# Side-Chain Substitutions in a Minibinder for a PadR Family Regulator

The target is a PadR family transcriptional regulator.

Target sequence: MLEQREKIATNIRKGVLEYCVLGSLANDDKYGLELAEELTKRHLTAGEGSLYPLLARMKTAGLVETRWEEGGAGRKRKYYSITERGRLMLKEFRSVWAEITTQVDELLGGQHGQGH

Starting binder sequence: NNKSKYSLEEQVQMLLGMIDPKLLYRMISKVIKAAFDGDEEKLEKHVKDLGFYVTGTVLDAKEWIEENQ

Predicted structure:
Amino acid sequence: MLEQREKIATNIRKGVLEYCVLGSLANDDKYGLELAEELTKRHLTAGEGSLYPLLARMKTAGLVETRWEEGGAGRKRKYYSITERGRLMLKEFRSVWAEITTQVDELLGGQHGQGH
Amino acid sequence: NNKSKYSLEEQVQMLLGMIDPKLLYRMISKVIKAAFDGDEEKLEKHVKDLGFYVTGTVLDAKEWIEENQ
Repeated sequence: MLEQREKIATNIRKGVLEYCVLGSLANDDKYGLELAEELTKRHLTAGEGSLYPLLARMKTAGLVETRWEEGGAGRKRKYYSITERGRLMLKEFRSVWAEITTQVDELLGGQHGQGH
Repeated sequence: NNKSKYSLEEQVQMLLGMIDPKLLYRMISKVIKAAFDGDEEKLEKHVKDLGFYVTGTVLDAKEWIEENQ
């Protein structure tokens, strides 16, 4: 039971996590830790660690940009900003997500004509 | 064996300097809790998640080194 629920959730999160990151950064630039904390609080990631390889891929894809900032004790922290390409991708996602969720809800509701 | 101006030891120190101690503490705490609970599935999950964090941090260190050669 709990294994099946978590497996379903994990598969769904994999499909949306990138865009949730973009949505968070559209509000404010953030450090990786801040993104990890927000997405974990919202139950949008299965683990905080997996966010970091994703962020690296998103930078390579041009969806985010970064700058290095010094944390305490000489540590370096990466600060993330959404790019214009990232904003366009987020806009496309909102449209696609709205269409998909509407159709999924209608199919799963089992009530013909309720979406009229 | 790599072609960077930094030695492997220096590259490791740069990686360690990019690890967030608050996040590392939290991730290790989850590993320890799962181990003491005897929850092998959660233990495996949390160890794997720590591995993802290290992977991402290695990519960050590599990027920084390449930009600062």

Every structure and binding outcome described here comes from computational prediction, and none from measurement.

## Round 1: Asp60→Glu and Glu63→Tyr

Substituting Asp60→Glu and Glu63→Tyr in the starting design gives a worse predicted binder. In the binder's third helix, Asp60 rests against target Trp68 and forms a salt bridge with Lys78, while Glu63 pairs with target Lys59 and Lys78. The variant cannot be placed reliably on the target, so its contacts are unknown. Removing a negative charge beside these lysines is a plausible cost, although the longer acid at position 60 may also contribute.

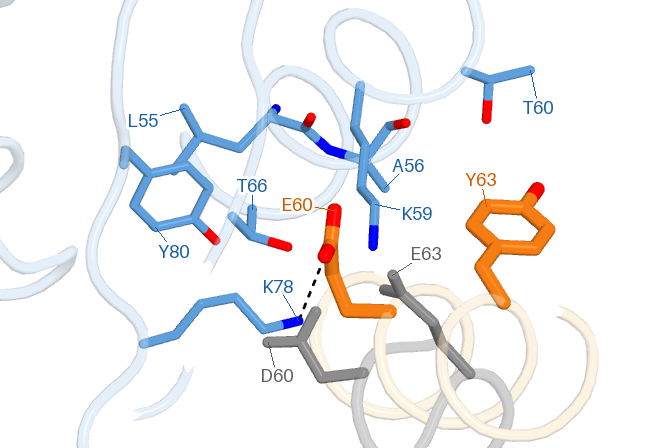
Asp60→Glu and Glu63→Tyr near target Lys59, Lys78 and Tyr80, with old side chains in gray, new ones in orange and target residues in blue. Only one of the repeated predictions is pictured each time, with dashes for its possible hydrogen bonds; a bond that most other predictions lack is treated as absent in the text.

## Round 2: Tyr53→Ile and Trp64→Leu

The modelled interaction of the Tyr53→Ile, Trp64→Leu variant loses much strength against the running best, still the starting design. From the third helix, Tyr53 lies against target Tyr52, and Trp64 against target Trp68 and Lys76. With both rings gone, no dependable binding arrangement emerges. The replacements are hydrophobic too, which suggests that at least one site needs the breadth of an aromatic ring.

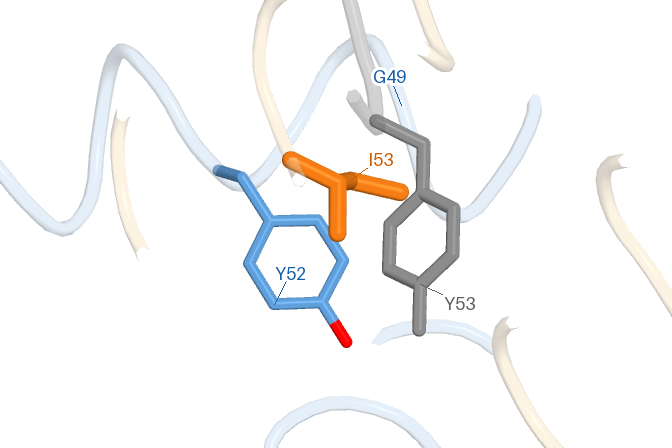
Tyr53→Ile beside target Gly49 and Tyr52.

## Round 3: Tyr53→His and Glu63→Asp

Under Tyr53→His and Glu63→Asp, the interface is expected to become much weaker. Histidine offers target Tyr52 a smaller, more polar ring. Aspartate keeps the charge of glutamate but has less reach toward target Lys59 and Lys78. Either change could matter, and the variant's position is too uncertain to tell which.

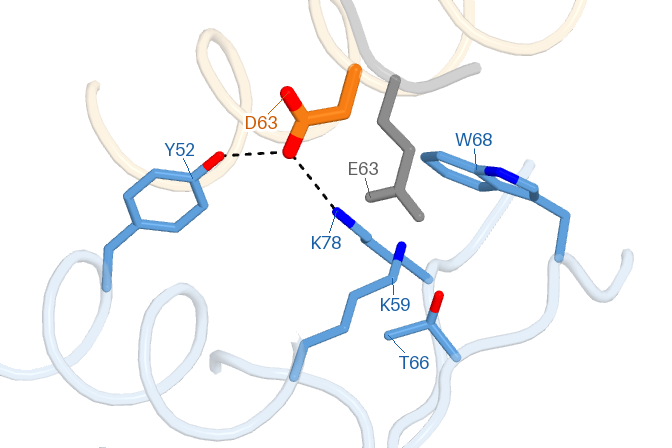
Glu63→Asp with target Lys59, Trp68 and Lys78.

## Round 4: Met18→Gly and Thr55→Ile

The pair Met18→Gly and Thr55→Ile is unfavorable for predicted binding. Met18, in the binder's first helix, packs against target Trp68 and Lys76, whereas glycine makes no lasting contact. Nearby, binder Pro21 loses its contact with target Arg75, and binder Lys22 its salt bridge to target Glu37. Position 55 has no stable target contact before or after, so losing methionine is the likelier cause, perhaps compounded by glycine loosening the helix.

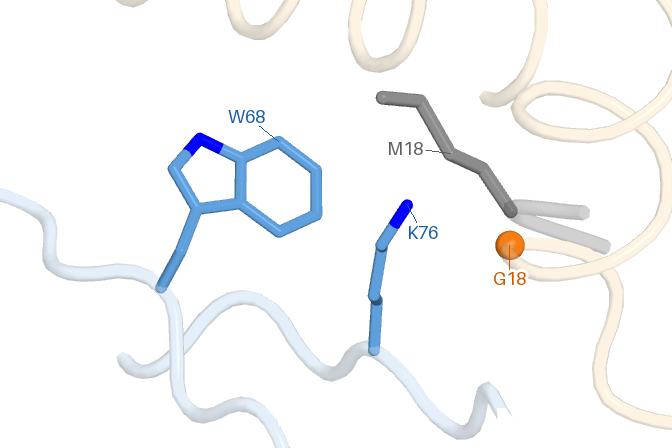
Met18→Gly beside target Trp68 and Lys76.

## Round 5: Leu23→Tyr and Asp49→Thr

Leu23→Tyr with Asp49→Thr yields a binder computed to be worse. Leu23, in the second helix, fits against target Leu33, Glu48 and Tyr52. Asp49, in the third, hydrogen-bonds to the backbone of target Glu48, Gly49 and Ser50. These residues begin a helix, where exposed amide groups typically welcome a carboxylate. The variant has no trustworthy placement, but neutral threonine is probably a poor substitute here.

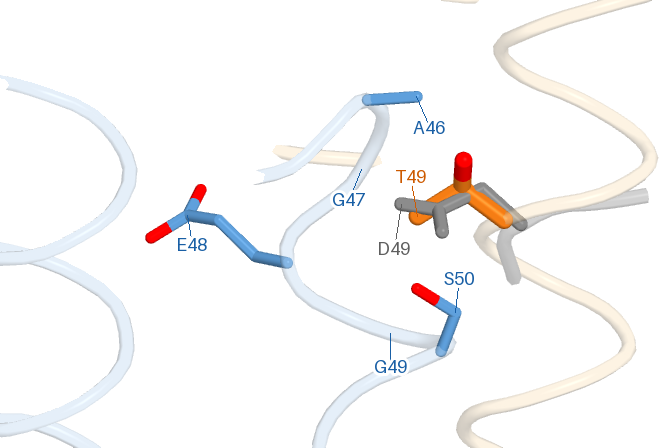
Asp49→Thr near target Glu48, Gly49 and Ser50, with the variant laid onto the earlier design's pose.

## Round 6: Leu23→Ile and Asp49→Thr

The Leu23→Ile, Asp49→Thr variant loses predicted strength against the running best. Its docking is again unresolved, even with a milder change at binder position 23. Suspicion therefore falls on the shared loss of Asp49 and its hydrogen bonds to the target backbone, although neither round tests that substitution alone.

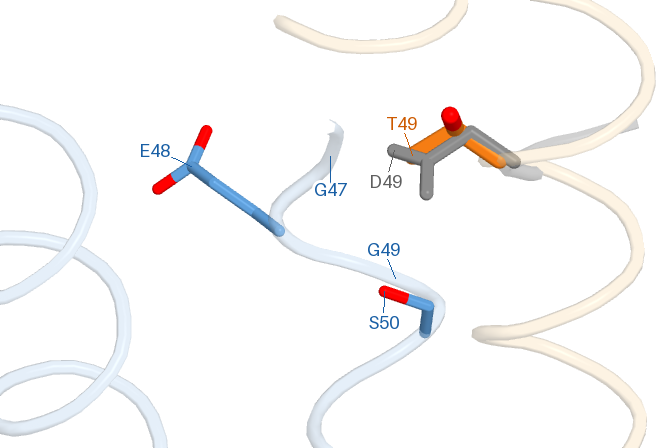
Asp49→Thr beside target Gly47 through Ser50, with the variant superimposed on the earlier design's pose.

## Round 7: Met18→Ile and Gly56→Tyr

Under Met18→Ile and Gly56→Tyr, the interface is predicted to become stronger. Gly56, in the binder's third helix, only grazes target Tyr52, while tyrosine spreads across target Tyr52, Pro53 and Ala56. Binder Ile18 keeps the contact with target Trp68 but gives up Lys76, and the backbones of binder Leu16 and Ile19 gain hydrogen bonds to target Arg75.

Covering a largely nonpolar stretch of target helix with a ring is an attractive explanation, but the gains around position 18 may share the credit. Both substitutions are carried forward in the running best.

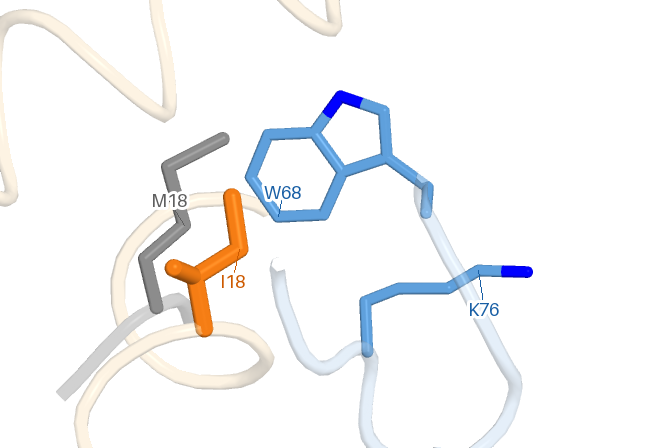
Met18→Ile with target Trp68 and Lys76.

## Round 8: Lys22→Ala and Leu23→Tyr

Combining Lys22→Ala and Leu23→Tyr is unfavorable for modelled binding. Alanine gives up the salt bridge to target Glu37. Tyrosine still touches target Leu33 and hydrogen-bonds to Glu48, but lacks leucine's packing against Tyr52. Binder Asp49 also loses its hydrogen bonds to the backbone of target Glu48 and Ser50, so the bulkier ring may disturb the neighboring site.

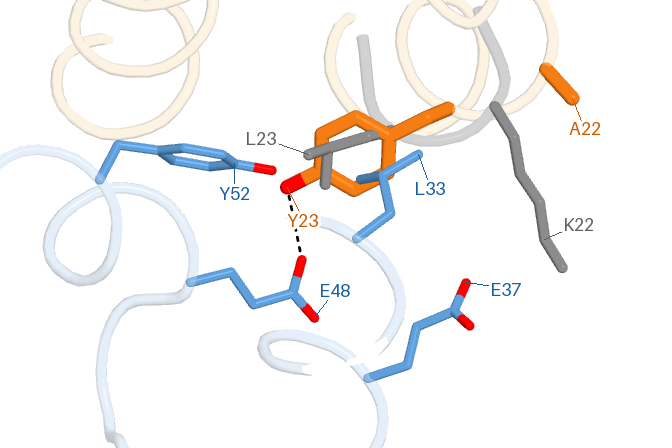
Lys22→Ala and Leu23→Tyr with target Leu33, Glu37, Glu48 and Tyr52.

## Round 9: Leu16→Val and Leu23→Arg

Leu16→Val plus Leu23→Arg makes a far worse predicted binder. No convincing complex is obtained. Arginine would bring a long, charged side chain between target Leu33 and Tyr52, where leucine supplies nonpolar packing. Binder Leu16 bonds to target Arg75 through its backbone, which valine retains, but valine's lower helix propensity could unsettle that geometry.

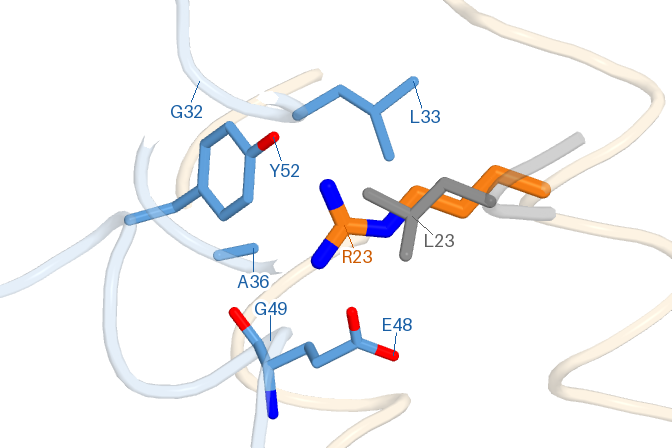
Leu23→Arg near target Leu33, Glu48 and Tyr52, with the variant laid onto the earlier design's pose.

## Round 10: Pro21→Glu and Asp60→Glu

The computed interaction of the Pro21→Glu, Asp60→Glu variant loses strength against the running best. Pro21, at the start of the binder's second helix, leans on target Arg75, which glutamate scarcely reaches. Binder Glu60 preserves the packing with target Trp68 and the salt bridge to Lys78, and adds a hydrogen bond to Tyr80. The contacts thus point toward the lost proline, though a cost from the more flexible Glu60 cannot be excluded.

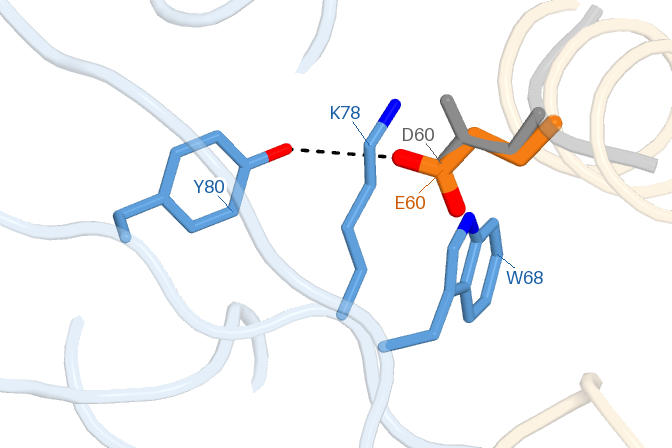
Asp60→Glu with target Trp68, Lys78 and Tyr80.

## Round 11: Ile18→Trp and Met27→His

With Ile18→Trp and Met27→His, the interface is expected to weaken greatly. Tryptophan reaches target Lys76 as well as Trp68, while histidine loses methionine's faint contact with target Gly49. The whole binder shifts. It gains some packing, including binder Tyr53 against target Leu33, but binder Leu16 and Gly17 lose their backbone hydrogen bonds to target Arg75 and Lys76. The large indole may push the first helix away from this target strand.

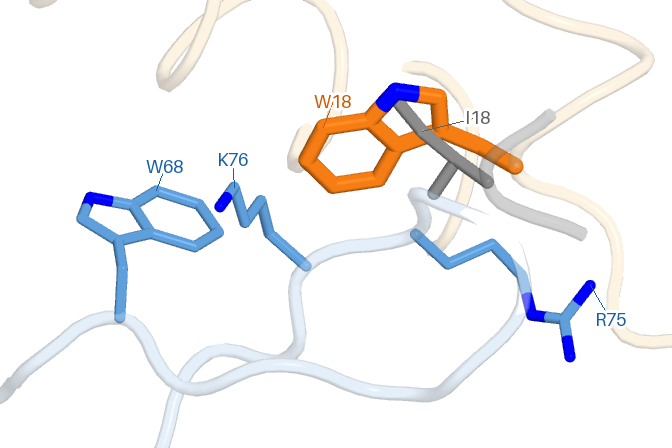
Ile18→Trp near target Trp68, Arg75 and Lys76, with the old binder laid onto the new pose.

## Round 12: Asp20→Glu and Trp64→Tyr

Together, Asp20→Glu and Trp64→Tyr are favorable for predicted binding. Asp20, in the loop after the binder's first helix, touches target Leu33 but by now lacks the salt bridge to target Arg77 seen in the starting design. Glutamate makes that bridge and packs against both target Tyr31 and Leu33. Binder Tyr64 retains tryptophan's partners, target Trp68 and Lys76, so glutamate's extra reach is the likelier benefit. Both substitutions enter the running best.

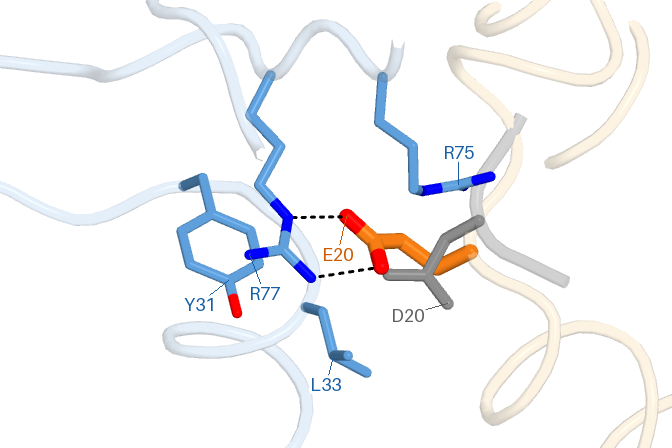
Asp20→Glu with target Tyr31, Leu33, Arg75 and Arg77.

## Round 13: Ile19→Leu and Asp60→Gly

Ile19→Leu and Asp60→Gly produce a binder predicted to be worse. Loop position 19 keeps its backbone hydrogen bond to target Arg75. Glycine at position 60, however, only brushes target Trp68 and Lys78 and cannot form the salt bridge. That loss probably explains the result, possibly along with a less stable third helix.

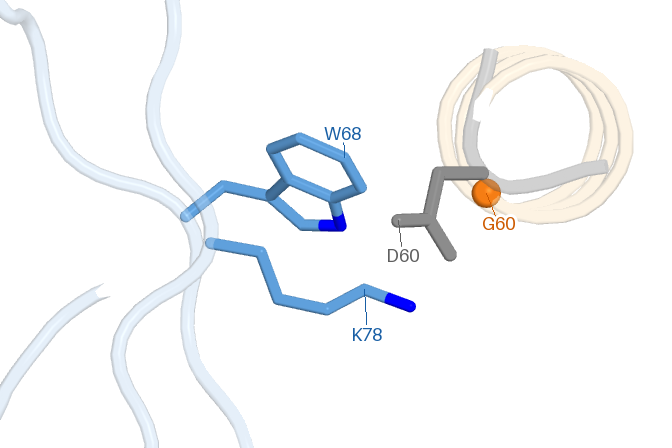
Asp60→Gly beside target Trp68 and Lys78.

## Round 14: Met14→Ile and Tyr64→Trp

The modelled interaction of the Met14→Ile, Tyr64→Trp variant gains strength over the running best. In the binder's first helix, Met14 has no persistent partner, whereas isoleucine packs against target Lys76. Tryptophan, back at position 64, keeps the contacts with target Trp68 and Lys76 and adds packing and a hydrogen bond with Glu70. Both changes plausibly improve the fit against the target's strands, and both are carried forward.

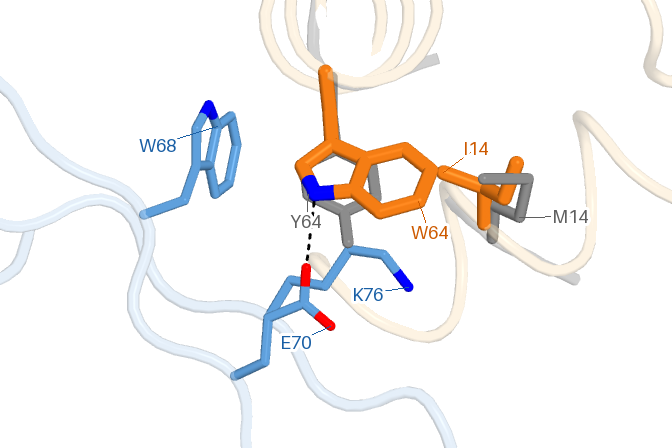
Met14→Ile and Tyr64→Trp with target Trp68, Glu70 and Lys76.

## Round 15: Lys22→Tyr and Asp49→His

Under Lys22→Tyr and Asp49→His, the interface is predicted to become weaker. Tyrosine replaces the salt bridge to target Glu37 with a glancing contact. Histidine sits against target Gly47, Gly49 and Ser50 without aspartate's hydrogen bonds to the backbone, and binder Phe52 loses its packing against target Ser50. In line with rounds 5 and 6, this suggests that the site needs a carboxylate and that occupying the space is insufficient.

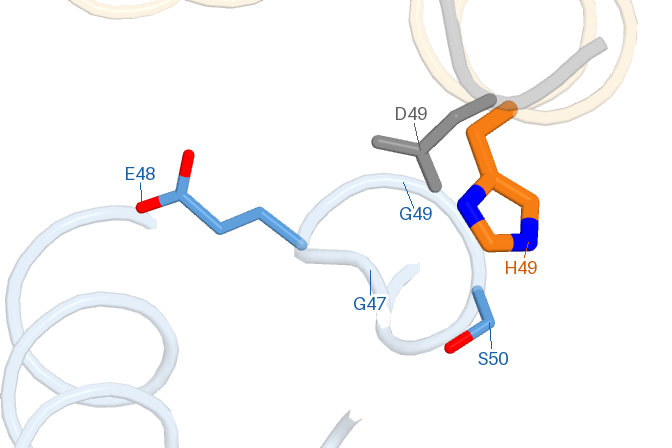
Asp49→His beside target Gly47, Glu48, Gly49 and Ser50.

## Round 16: Lys22→Gln and Lys45→Ile

The pair Lys22→Gln and Lys45→Ile is roughly neutral for computed binding, and the running best stays unchanged. Glutamine loses the salt bridge to target Glu37 and only skims Leu33, while isoleucine drops a marginal contact with target Ala46. Unless the two changes offset each other, the Lys22 bridge is dispensable. The accompanying substitutions at binder positions 23 and 49 then become the likelier causes of the losses in rounds 8 and 15.

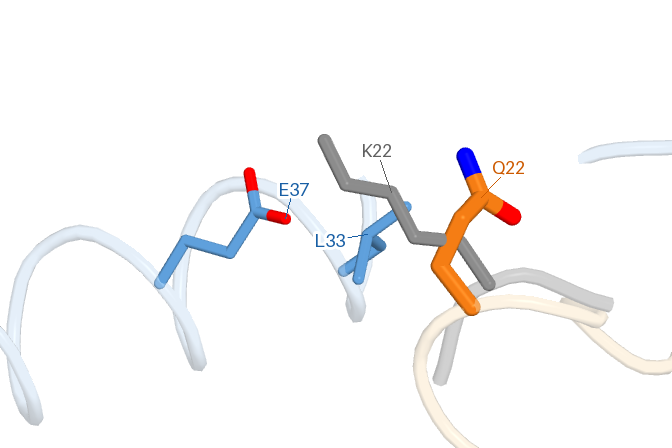
Lys22→Gln with target Leu33 and Glu37.

## Round 17: Glu20→Ala and Tyr56→Val

Glu20→Ala with Tyr56→Val gives a far worse predicted binder. Alanine keeps the contact with target Leu33 but loses Tyr31 and the salt bridge to Arg77. Valine touches target Tyr52 and Pro53 but falls short of Ala56. Elsewhere, binder Pro21 gains packing against target Arg75, while binder Trp64 loses packing against target Glu70. Reach appears to matter, though the cost cannot be divided between the two shortened side chains.

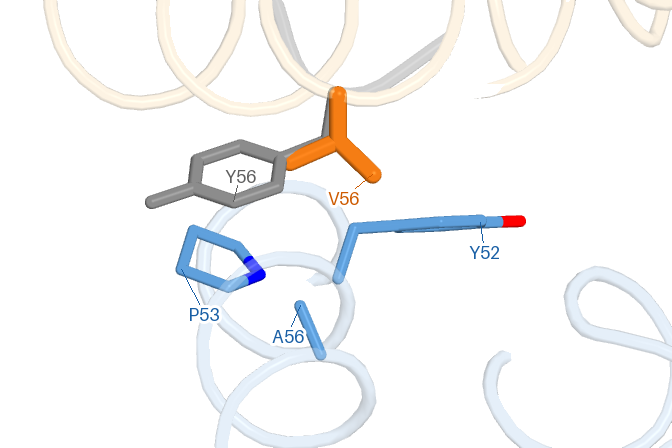
Tyr56→Val with target Tyr52, Pro53 and Ala56.

## The overall best design

The round 14 variant ranks highest, with predicted binding far better than that of the starting design. It differs from the start by Met14→Ile, Met18→Ile, Asp20→Glu and Gly56→Tyr, and its interface is modelled with confidence.

Final binder sequence: NNKSKYSLEEQVQILLGIIEPKLLYRMISKVIKAAFDGDEEKLEKHVKDLGFYVTYTVLDAKEWIEENQ

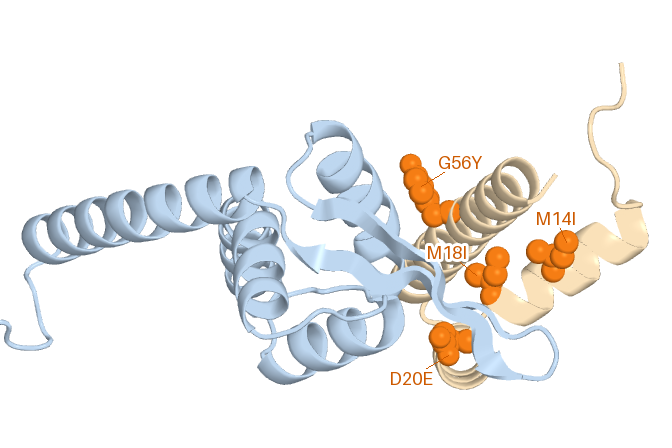
The final complex, with the target in pale blue, the binder in pale orange and the side chains that differ from the start as orange spheres.

## What this target wants from a binder

Along the target helix that begins at Glu48, the predictions favor binder Asp49 to hydrogen-bond with the backbone, followed by aromatic rings at binder positions 52, 53 and 56 to cover target Ser50, Tyr52, Pro53 and Ala56. Binder Leu23 supplies nonpolar packing against target Leu33 and Tyr52, and binder Arg26, never varied, pairs with target Glu37 and Glu48.

Against the target's strands, they favor moderately sized hydrophobic residues at binder positions 14 and 18 and an aromatic residue at 64, gathered around target Trp68 and Lys76. Binder Gly17 adds a backbone hydrogen bond to that lysine. Acids complement the basic residues nearby: binder Glu20 meets target Arg77, Asp60 meets target Lys78, and Glu63 meets target Lys59 and Lys78.

Because every round changes two residues, preferences at single positions remain inferences. Binder position 22 appears tolerant. The predictions disfavor variants that replace Asp49 or Leu23, put glycine or tryptophan at 18, exchange Pro21 for glutamate, shrink or remove the rings at 53 and 56, or strip the acids from 20, 60 and 63.